# Substitutions at the interface between a minibinder and FlbD

The target was the flagellar protein FlbD from Actinomycetes, or possibly one domain of it. The binding site was a surface of strands and their adjoining loops.

Target sequence: MILLTRLSGTAFVLNADLIERLDSTPDTIVTLVDDKKYVVMEPMDEIVSRVCAWRSRIIAGSTQPDDARPAAGRSHLSAVSADSTPEGVH

Starting minibinder, 94 residues: SLSRAEIRRNVERFYRKNSSRLRDPAFTRRFLAQIARDPALRRSMSPAEIRTLQRFIRTIFRSARSAKEMLALVEANPKLASAAALQMGKFANQ

This is the structural model for those sequences.
Amino acid sequence: MILLTRLSGTAFVLNADLIERLDSTPDTIVTLVDDKKYVVMEPMDEIVSRVCAWRSRIIAGSTQPDDARPAAGRSHLSAVSADSTPEGVH
Amino acid sequence: SLSRAEIRRNVERFYRKNSSRLRDPAFTRRFLAQIARDPALRRSMSPAEIRTLQRFIRTIFRSARSAKEMLALVEANPKLASAAALQMGKFANQ
């Protein structure tokens, strides 16, 4: 789901999986798979970025970061400190 | 404001009459000048809203390849659709 803005200033939320294509003339036209169209304030690259950010959040939330960073930095650095119940002592 | 049937009728009639000129910048300038000079529009819309309507129409003229597609573009913004279709009807009468 991504937030977009009509040229009139009205916001709406769109299911990004329904987007068939984007065109710029020079305003962005969002065409859905059912031929429904929106003319929006956001440029094409911003919409692409929002779709990518949304899919990245879904992927991160659905997969455990088991050792997504196996390099020397240890992917556990933040997980190790979070895993130990802090001994806030006092 | 125009009914959905009136919007469709105005848009389809406009497209049939003017489709060959939609990519002509001089045609677009004449259409947008009509909008800027319309006293009824100036009574119902702020200058910023009129500029938004002109921007919306410019996008439609550059993009539409059929009457059906022009109607879909006009209806893409419910707040502007009636004003756009009304102006298309007025242009054909002048």
């Amino acid at each position: 789901m991504i937030l977009l803005t009509r040229l009139s200033g009205t916001a709406f939320v769109l299911n990004a999986d329904l987007i068939e294509r984007l065109d710029s003339t020079p305003d962005t036209i969002v065409t859905l798979v059912d031929d429904k169209k929106y003319v929006v304030m956001e440029p094409m690259d911003e919409i692409v970025s929002r779709v990518c950010a949304w899919r990245s959040r879904i992927i991160a939330g659905s997969t455990q970061p088991d050792d997504a960073r196996p390099a020397a930095g240890r992917s556990h650095l933040s997980a190790v400190s979070a895993d130990s119940t802090p001994e806030g002592v006092h | 404001s125009l009914s959905r049937a009136e919007i469709r009728r105005n848009v389809e009639r406009f497209y049939r009459k003017n489709s060959s000129r939609l990519r002509d910048p001089a045609f677009t300038r004449r259409f947008l000048a009509q909008i800027a000079r319309d006293p009824a529009l100036r009574r119902s819309m702020s200058p910023a809203e009129i500029r938004t309507l002109q921007r919306f129409i410019r996008t439609i003229f550059r993009s539409a390849r059929s009457a059906k597609e022009m109607l879909a573009l006009v209806e893409a913004n419910p707040k502007l659709a009636s004003a756009a279709a009304l102006q298309m009807g007025k242009f054909a009468n002048q």

All structures were computed, and the effect of each substitution was inferred from the predicted interface rather than measured.

At the start, T52, R55, F56 and T59 on binder helix 4 covered the hydrophobic target residues L7, I29 and V39 and the acidic D27, while binder R62 and S63 met target T25. On helix 5, E69, L73 and A76 lay across target I29, K37 and Y38. In the following binder loop, N77 hydrogen-bonded to target S8. Each candidate was made from the best design so far, called the working design, and compared with it.

## 1. A76G

In this binder, A76G was predicted to boost binding greatly. The alanine on helix 5 had rested against target Y38, whereas glycine made a backbone hydrogen bond to target R6. Binder K68 also gained a salt bridge with target D35, and binder A72 met target K37. Removing the methyl group probably let the helix settle more closely against the target. This candidate became the working design.

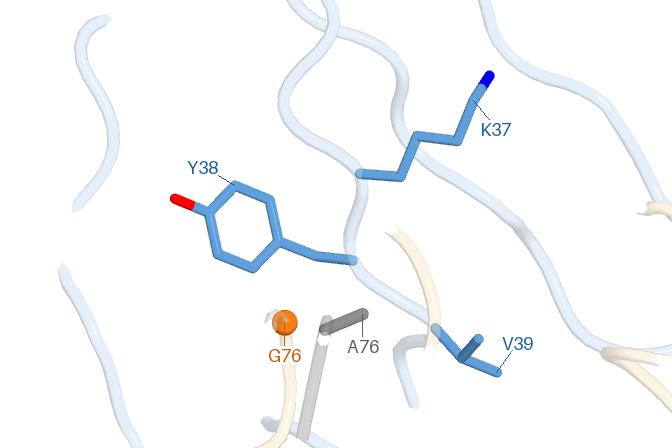
A76G beside target K37, Y38 and V39, with the old side chain in gray, the new residue in orange and target residues in blue. Each close-up shows one of several predicted models, with close polar atoms joined by dashes; only those that persist from model to model count as bonds in the text.

## 2. R55K and L80N

Under R55K and L80N, the modelled interface became much weaker. Lysine on helix 4 still lay against target L7 but lost arginine's salt bridge with target D27, perhaps because of its shorter reach. On helix 6, asparagine gave up leucine's contact with target S8, and binder N77 no longer rested on target R6. Neither substitution was isolated, and neither was kept.

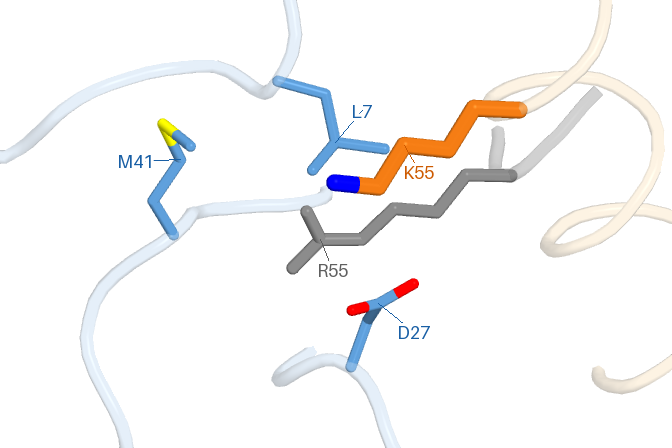
R55K beside target L7, D27 and M41.

## 3. R62H and N77L

With R62H and N77L, predicted affinity fell far below that of the working design. Binder R62 had hydrogen-bonded to the backbone of target T25, while binder N77 had touched target R6 and bonded to S8. The candidate could not be placed reliably, so its contacts were unknown, although a leucine side chain cannot form hydrogen bonds. The pair was discarded.

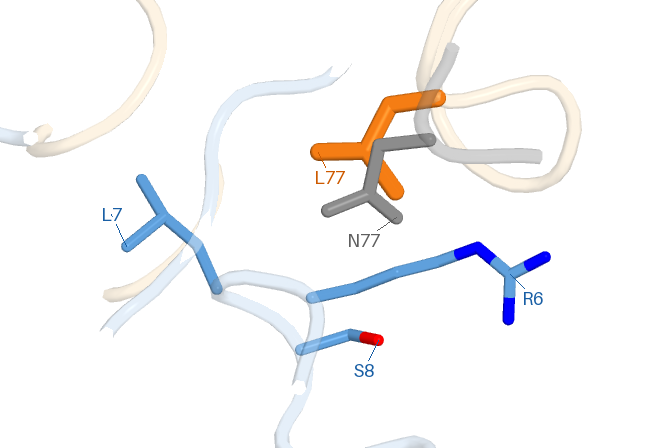
N77L beside target R6, L7 and S8.

## 4. R55A

R55A was predicted to reduce binding sharply in this binder. Alanine lost the salt bridge with target D27 and only grazed target L7. Made alone, this substitution suggested that position 55 needed a side chain able both to cover the leucine and to offer the aspartate a polar partner. Arginine stayed.

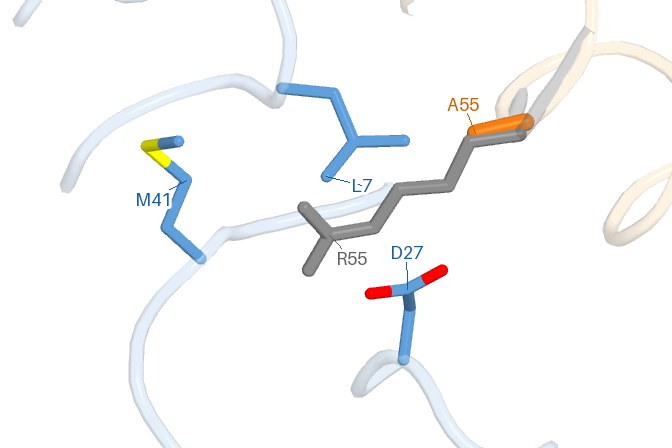
R55A with target L7, D27 and M41.

## 5. R55F and E69Y

Under R55F and E69Y, the interface was expected to become far weaker. Aromatic rings replaced the arginine paired with target D27 and the helix 5 glutamate beside target K37. Phenylalanine has no polar group to offer an aspartate, but without a dependable model of this complex the cause remained uncertain. The working design was unchanged.

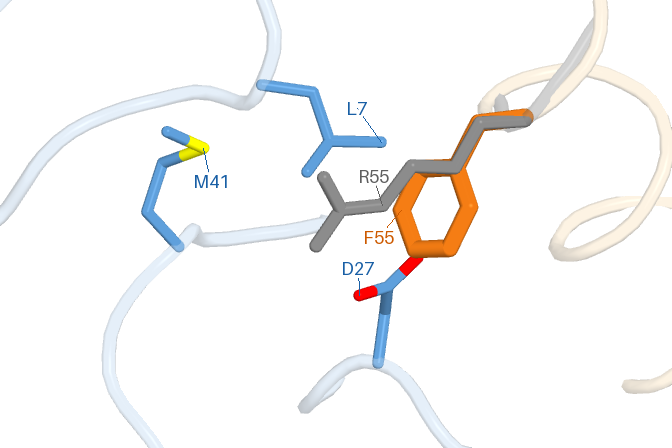
R55F laid onto the earlier design's pose, with target L7, D27 and M41.

## 6. L73E

L73E left predicted affinity greatly diminished. The helix 5 leucine had lain against target I29 and K37. Glutamate kept only the contact with K37, and binder S63 lost its hydrogen bond to target T25. A charge next to the hydrophobic isoleucine probably cost more than any attraction to the lysine returned. Leucine was retained.

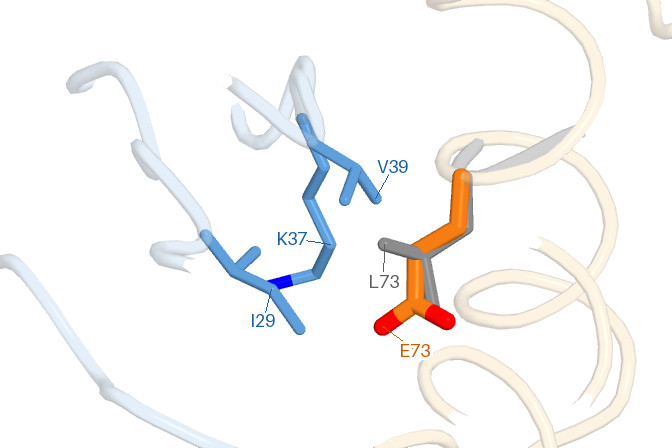
L73E beside target I29, K37 and V39.

## 7. E75Q and N77D

Together, E75Q and N77D were predicted to boost binding. Position 75 on helix 5 made no lasting target contact before or after. Aspartate at 77 preserved the contact with target R6 and the hydrogen bond to S8, and added packing against S8 and bonds to the backbone of target L7 and S8. A carboxylate is well suited to accepting bonds from the backbone amides of a loop, although no candidate separated its effect from that of E75Q. Both substitutions joined A76G in the working design.

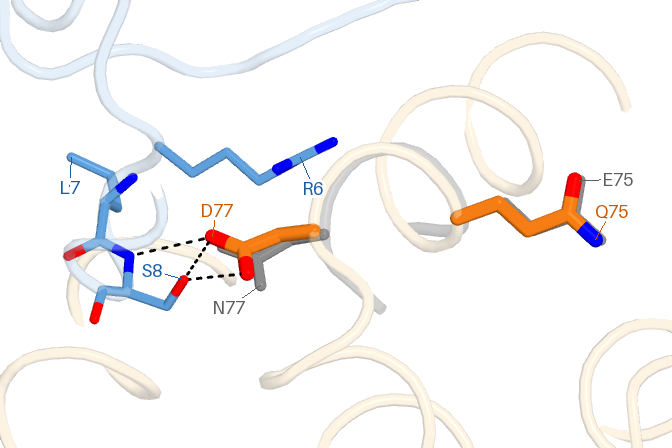
N77D and E75Q, with target R6, L7 and S8.

## 8. L80V

Under L80V, the modelled interface became neither clearly stronger nor weaker. The shorter valine on helix 6 only brushed target S8, and binder D77 lost its bond to the backbone of target L7. These particular contacts appeared dispensable, but with nothing gained, L80 stayed.

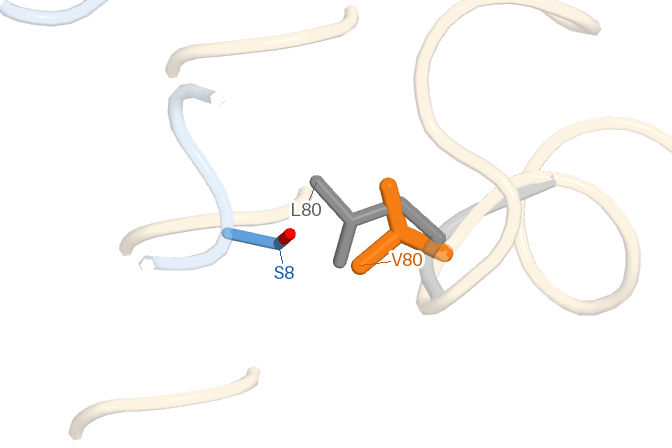
L80V beside target S8.

## 9. R55Y and D77M

Computed affinity dropped steeply with R55Y and D77M. The pair removed both the positive charge facing target D27 and the carboxylate that held the target loop at L7 and S8. Either loss could have mattered, but the candidate's position on the target was too uncertain to tell. It was set aside.

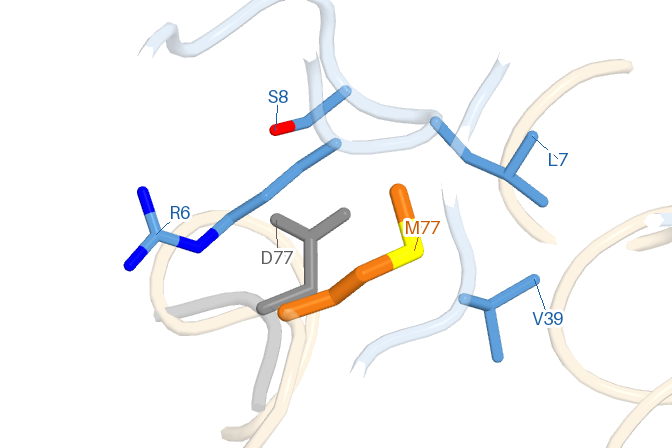
D77M laid onto the earlier design's pose, with target R6, L7, S8 and V39.

## 10. G76S and K79A

In this binder, G76S with K79A was predicted to reduce binding. Serine kept the backbone bond to target R6 but touched target Y38, as the original alanine had, and binder A72 lost contact with target K37. In the binder loop, A79 scarcely reached target S8, where the lysine had rested. A side chain at 76 may have propped helix 5 away, though K79A could also have contributed. Neither was kept.

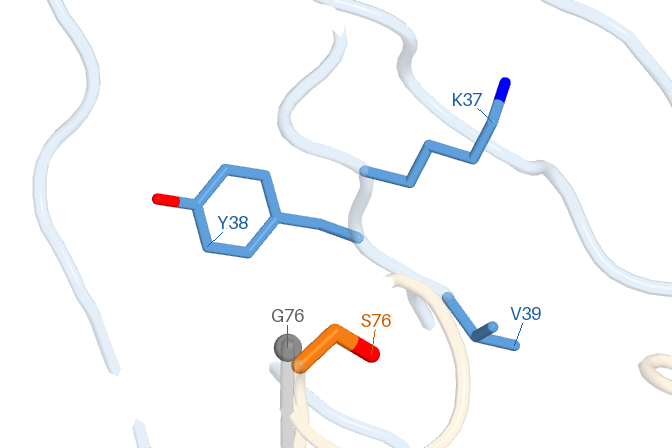
G76S beside target K37, Y38 and V39.

## 11. G76Y and D77N

Under G76Y and D77N, the predicted interface became much weaker. Tyrosine put a large ring where the glycine backbone had bonded to target R6, and asparagine removed the charge facing target L7 and S8. Crowding at 76 was a plausible cause, but no trustworthy arrangement of the complex emerged to support it. G76 and D77 remained.

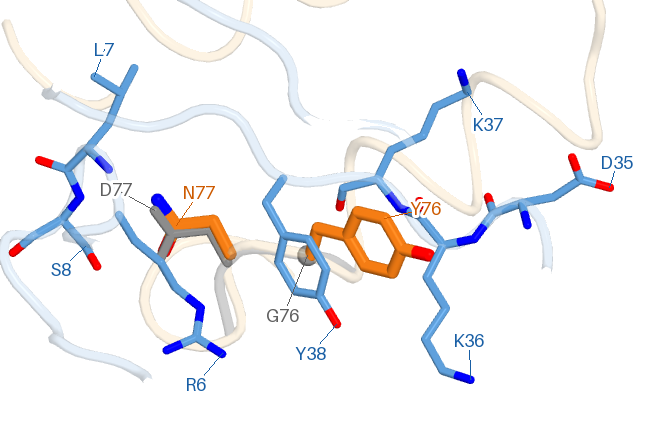
G76Y and D77N laid onto the earlier design's pose, with target R6, L7, S8, D35, K36, K37 and Y38.

## 12. R55H and T59V

With R55H and T59V, predicted affinity was roughly retained. Histidine lay against target L7 and D27, replacing the salt bridge with a hydrogen bond to D27. Valine, similar in size to threonine, lost the hydroxyl's bond to that aspartate but touched target D27, I29 and V39. Binder T52 lost contact with target L7. At least in this pairing, a hydrogen bond from position 55 seemed able to stand in for the salt bridge. The working design stayed as it was.

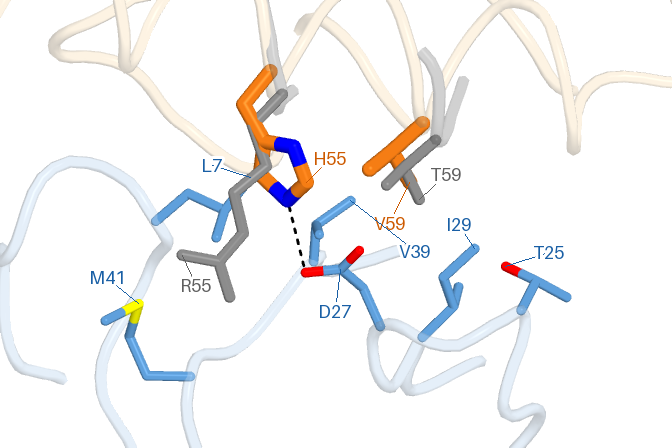
T59V and R55H, with target L7, T25, D27, I29, V39 and M41.

## 13. A36E

A36E was not predicted to alter binding appreciably. Neither alanine nor glutamate at this helix 2 position made a persistent contact with the target, which probably explained the indifference to an added charge. It was not carried forward.

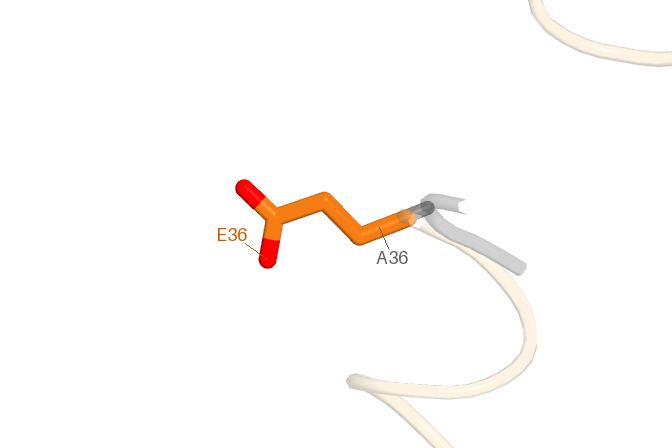
A36E, with no target residue close enough to be drawn.

## 14. T59H

Under T59H, the computed interface became weaker. Threonine had bonded to target D27 while resting on I29 and V39. Histidine kept contact with D27 and V39, added hydrogen bonds to target T25 and touched P26, but left I29. The extra contacts apparently did not make up for the fit of a small, branched side chain against the hydrophobic strands. T59 was retained.

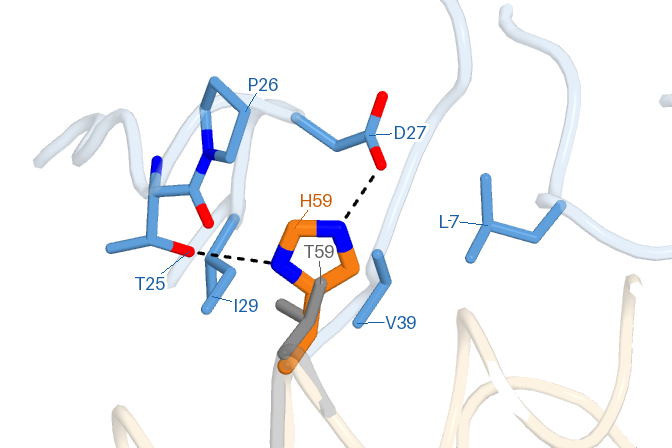
T59H among target L7, T25, P26, D27, I29 and V39.

## 15. E69D and A83P

Expected affinity stayed about level with E69D and A83P. Aspartate preserved glutamate's charge and its contact with target K37, suggesting that the longer side chain was unnecessary. Position 83 on helix 6 had no stable target contact as either alanine or proline. The pair was not adopted.

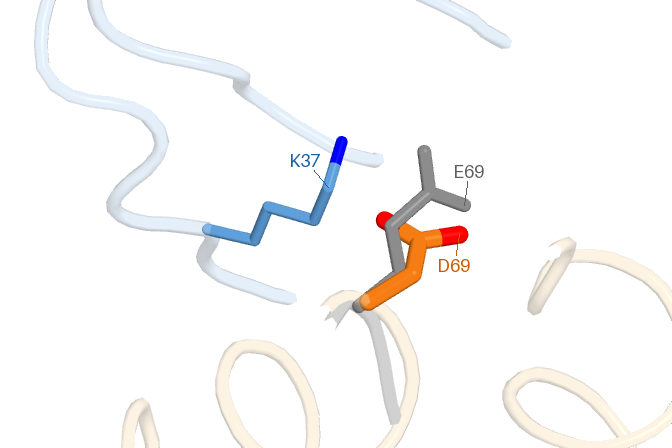
E69D beside target K37.

## 16. T59R and A72R

In this binder, T59R with A72R was predicted to reduce binding. R59 reached the backbone of target T25 but lost threonine's bond to D27 and, like histidine, its contact with I29. On helix 5, R72 touched target D35 as well as K37. Binder E69 gained a salt bridge with target K37, while binder D77 lost its packing against target S8. The result was consistent with a penalty for bulk at 59, although A72R may have shared in it. Both were dropped.

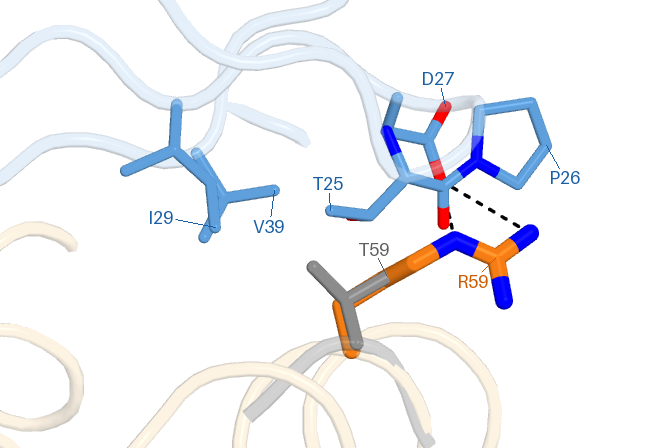
T59R among target T25, P26, D27, I29 and V39.

## 17. R55T and E69L

Under R55T and E69L, the modelled interface became far weaker. Threonine made only glancing contact with target L7 and D27, and the salt bridge was gone, whereas leucine at 69 still lay against target K37. The resemblance to R55A suggested that threonine was too short, but the loss of charge at 69 could not be excluded as a cause. Neither was kept.

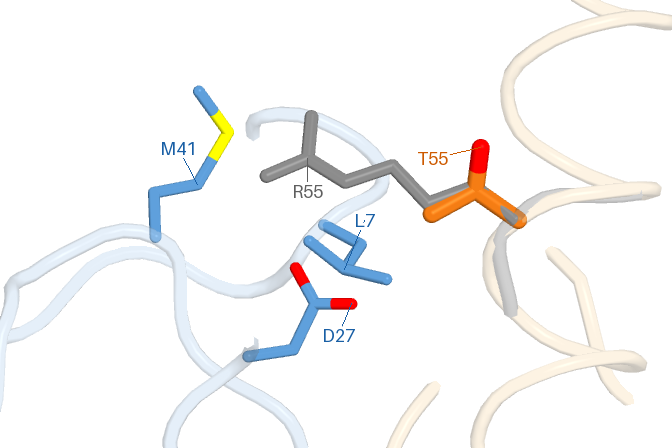
R55T beside target L7, D27 and M41.

## The final design and what the predictions favored

The best design overall was candidate 7, which carried A76G, E75Q and N77D. Its interface was modelled with confidence, and it was predicted to bind far better than the starting design.

Final sequence: SLSRAEIRRNVERFYRKNSSRLRDPAFTRRFLAQIARDPALRRSMSPAEIRTLQRFIRTIFRSARSAKEMLALVQGDPKLASAAALQMGKFANQ

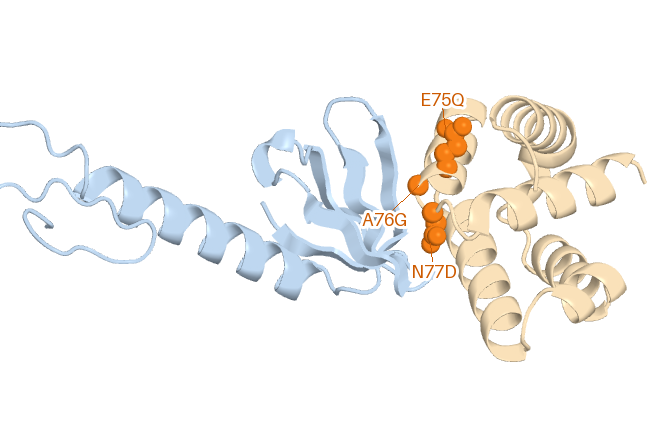
The whole final complex, with the target in pale blue, the binder in pale orange and side chains that differ from the start as orange spheres.

On binder helix 4, the predictions favored a residue at 55 that both covered target L7 and bonded to D27: arginine, or histidine when paired with V59. Alanine there fared much worse, as did combinations containing lysine, threonine, phenylalanine or tyrosine. Position 59 suited a compact, branched side chain against target I29 and V39, rather than histidine or arginine. Binder T52 and F56 completed this patch but were never varied.

On helix 5, the predictions favored a hydrophobic leucine over glutamate at 73, next to target I29. Glycine at 76 gave the largest predicted gain, and every candidate that restored a side chain there fared worse, though each carried another substitution. Binder K68 paired with target D35, while binder E69 and A72 lay against target K37.

In the following loop, the preferred design held the backbone of target L7 and S8 through an aspartate at 77, with binder P78, K79 and L80 resting along target R6 and S8. Combinations with a hydrophobic residue at 77 fared poorly, whereas conservative changes at 69 and 80 were tolerated. Overall, the predictions favored close fit and well-placed polar partners for the target's loops, and argued against bulk at 59 or 76, an acidic residue at 73, and the loss of polar contacts at 55 or 77.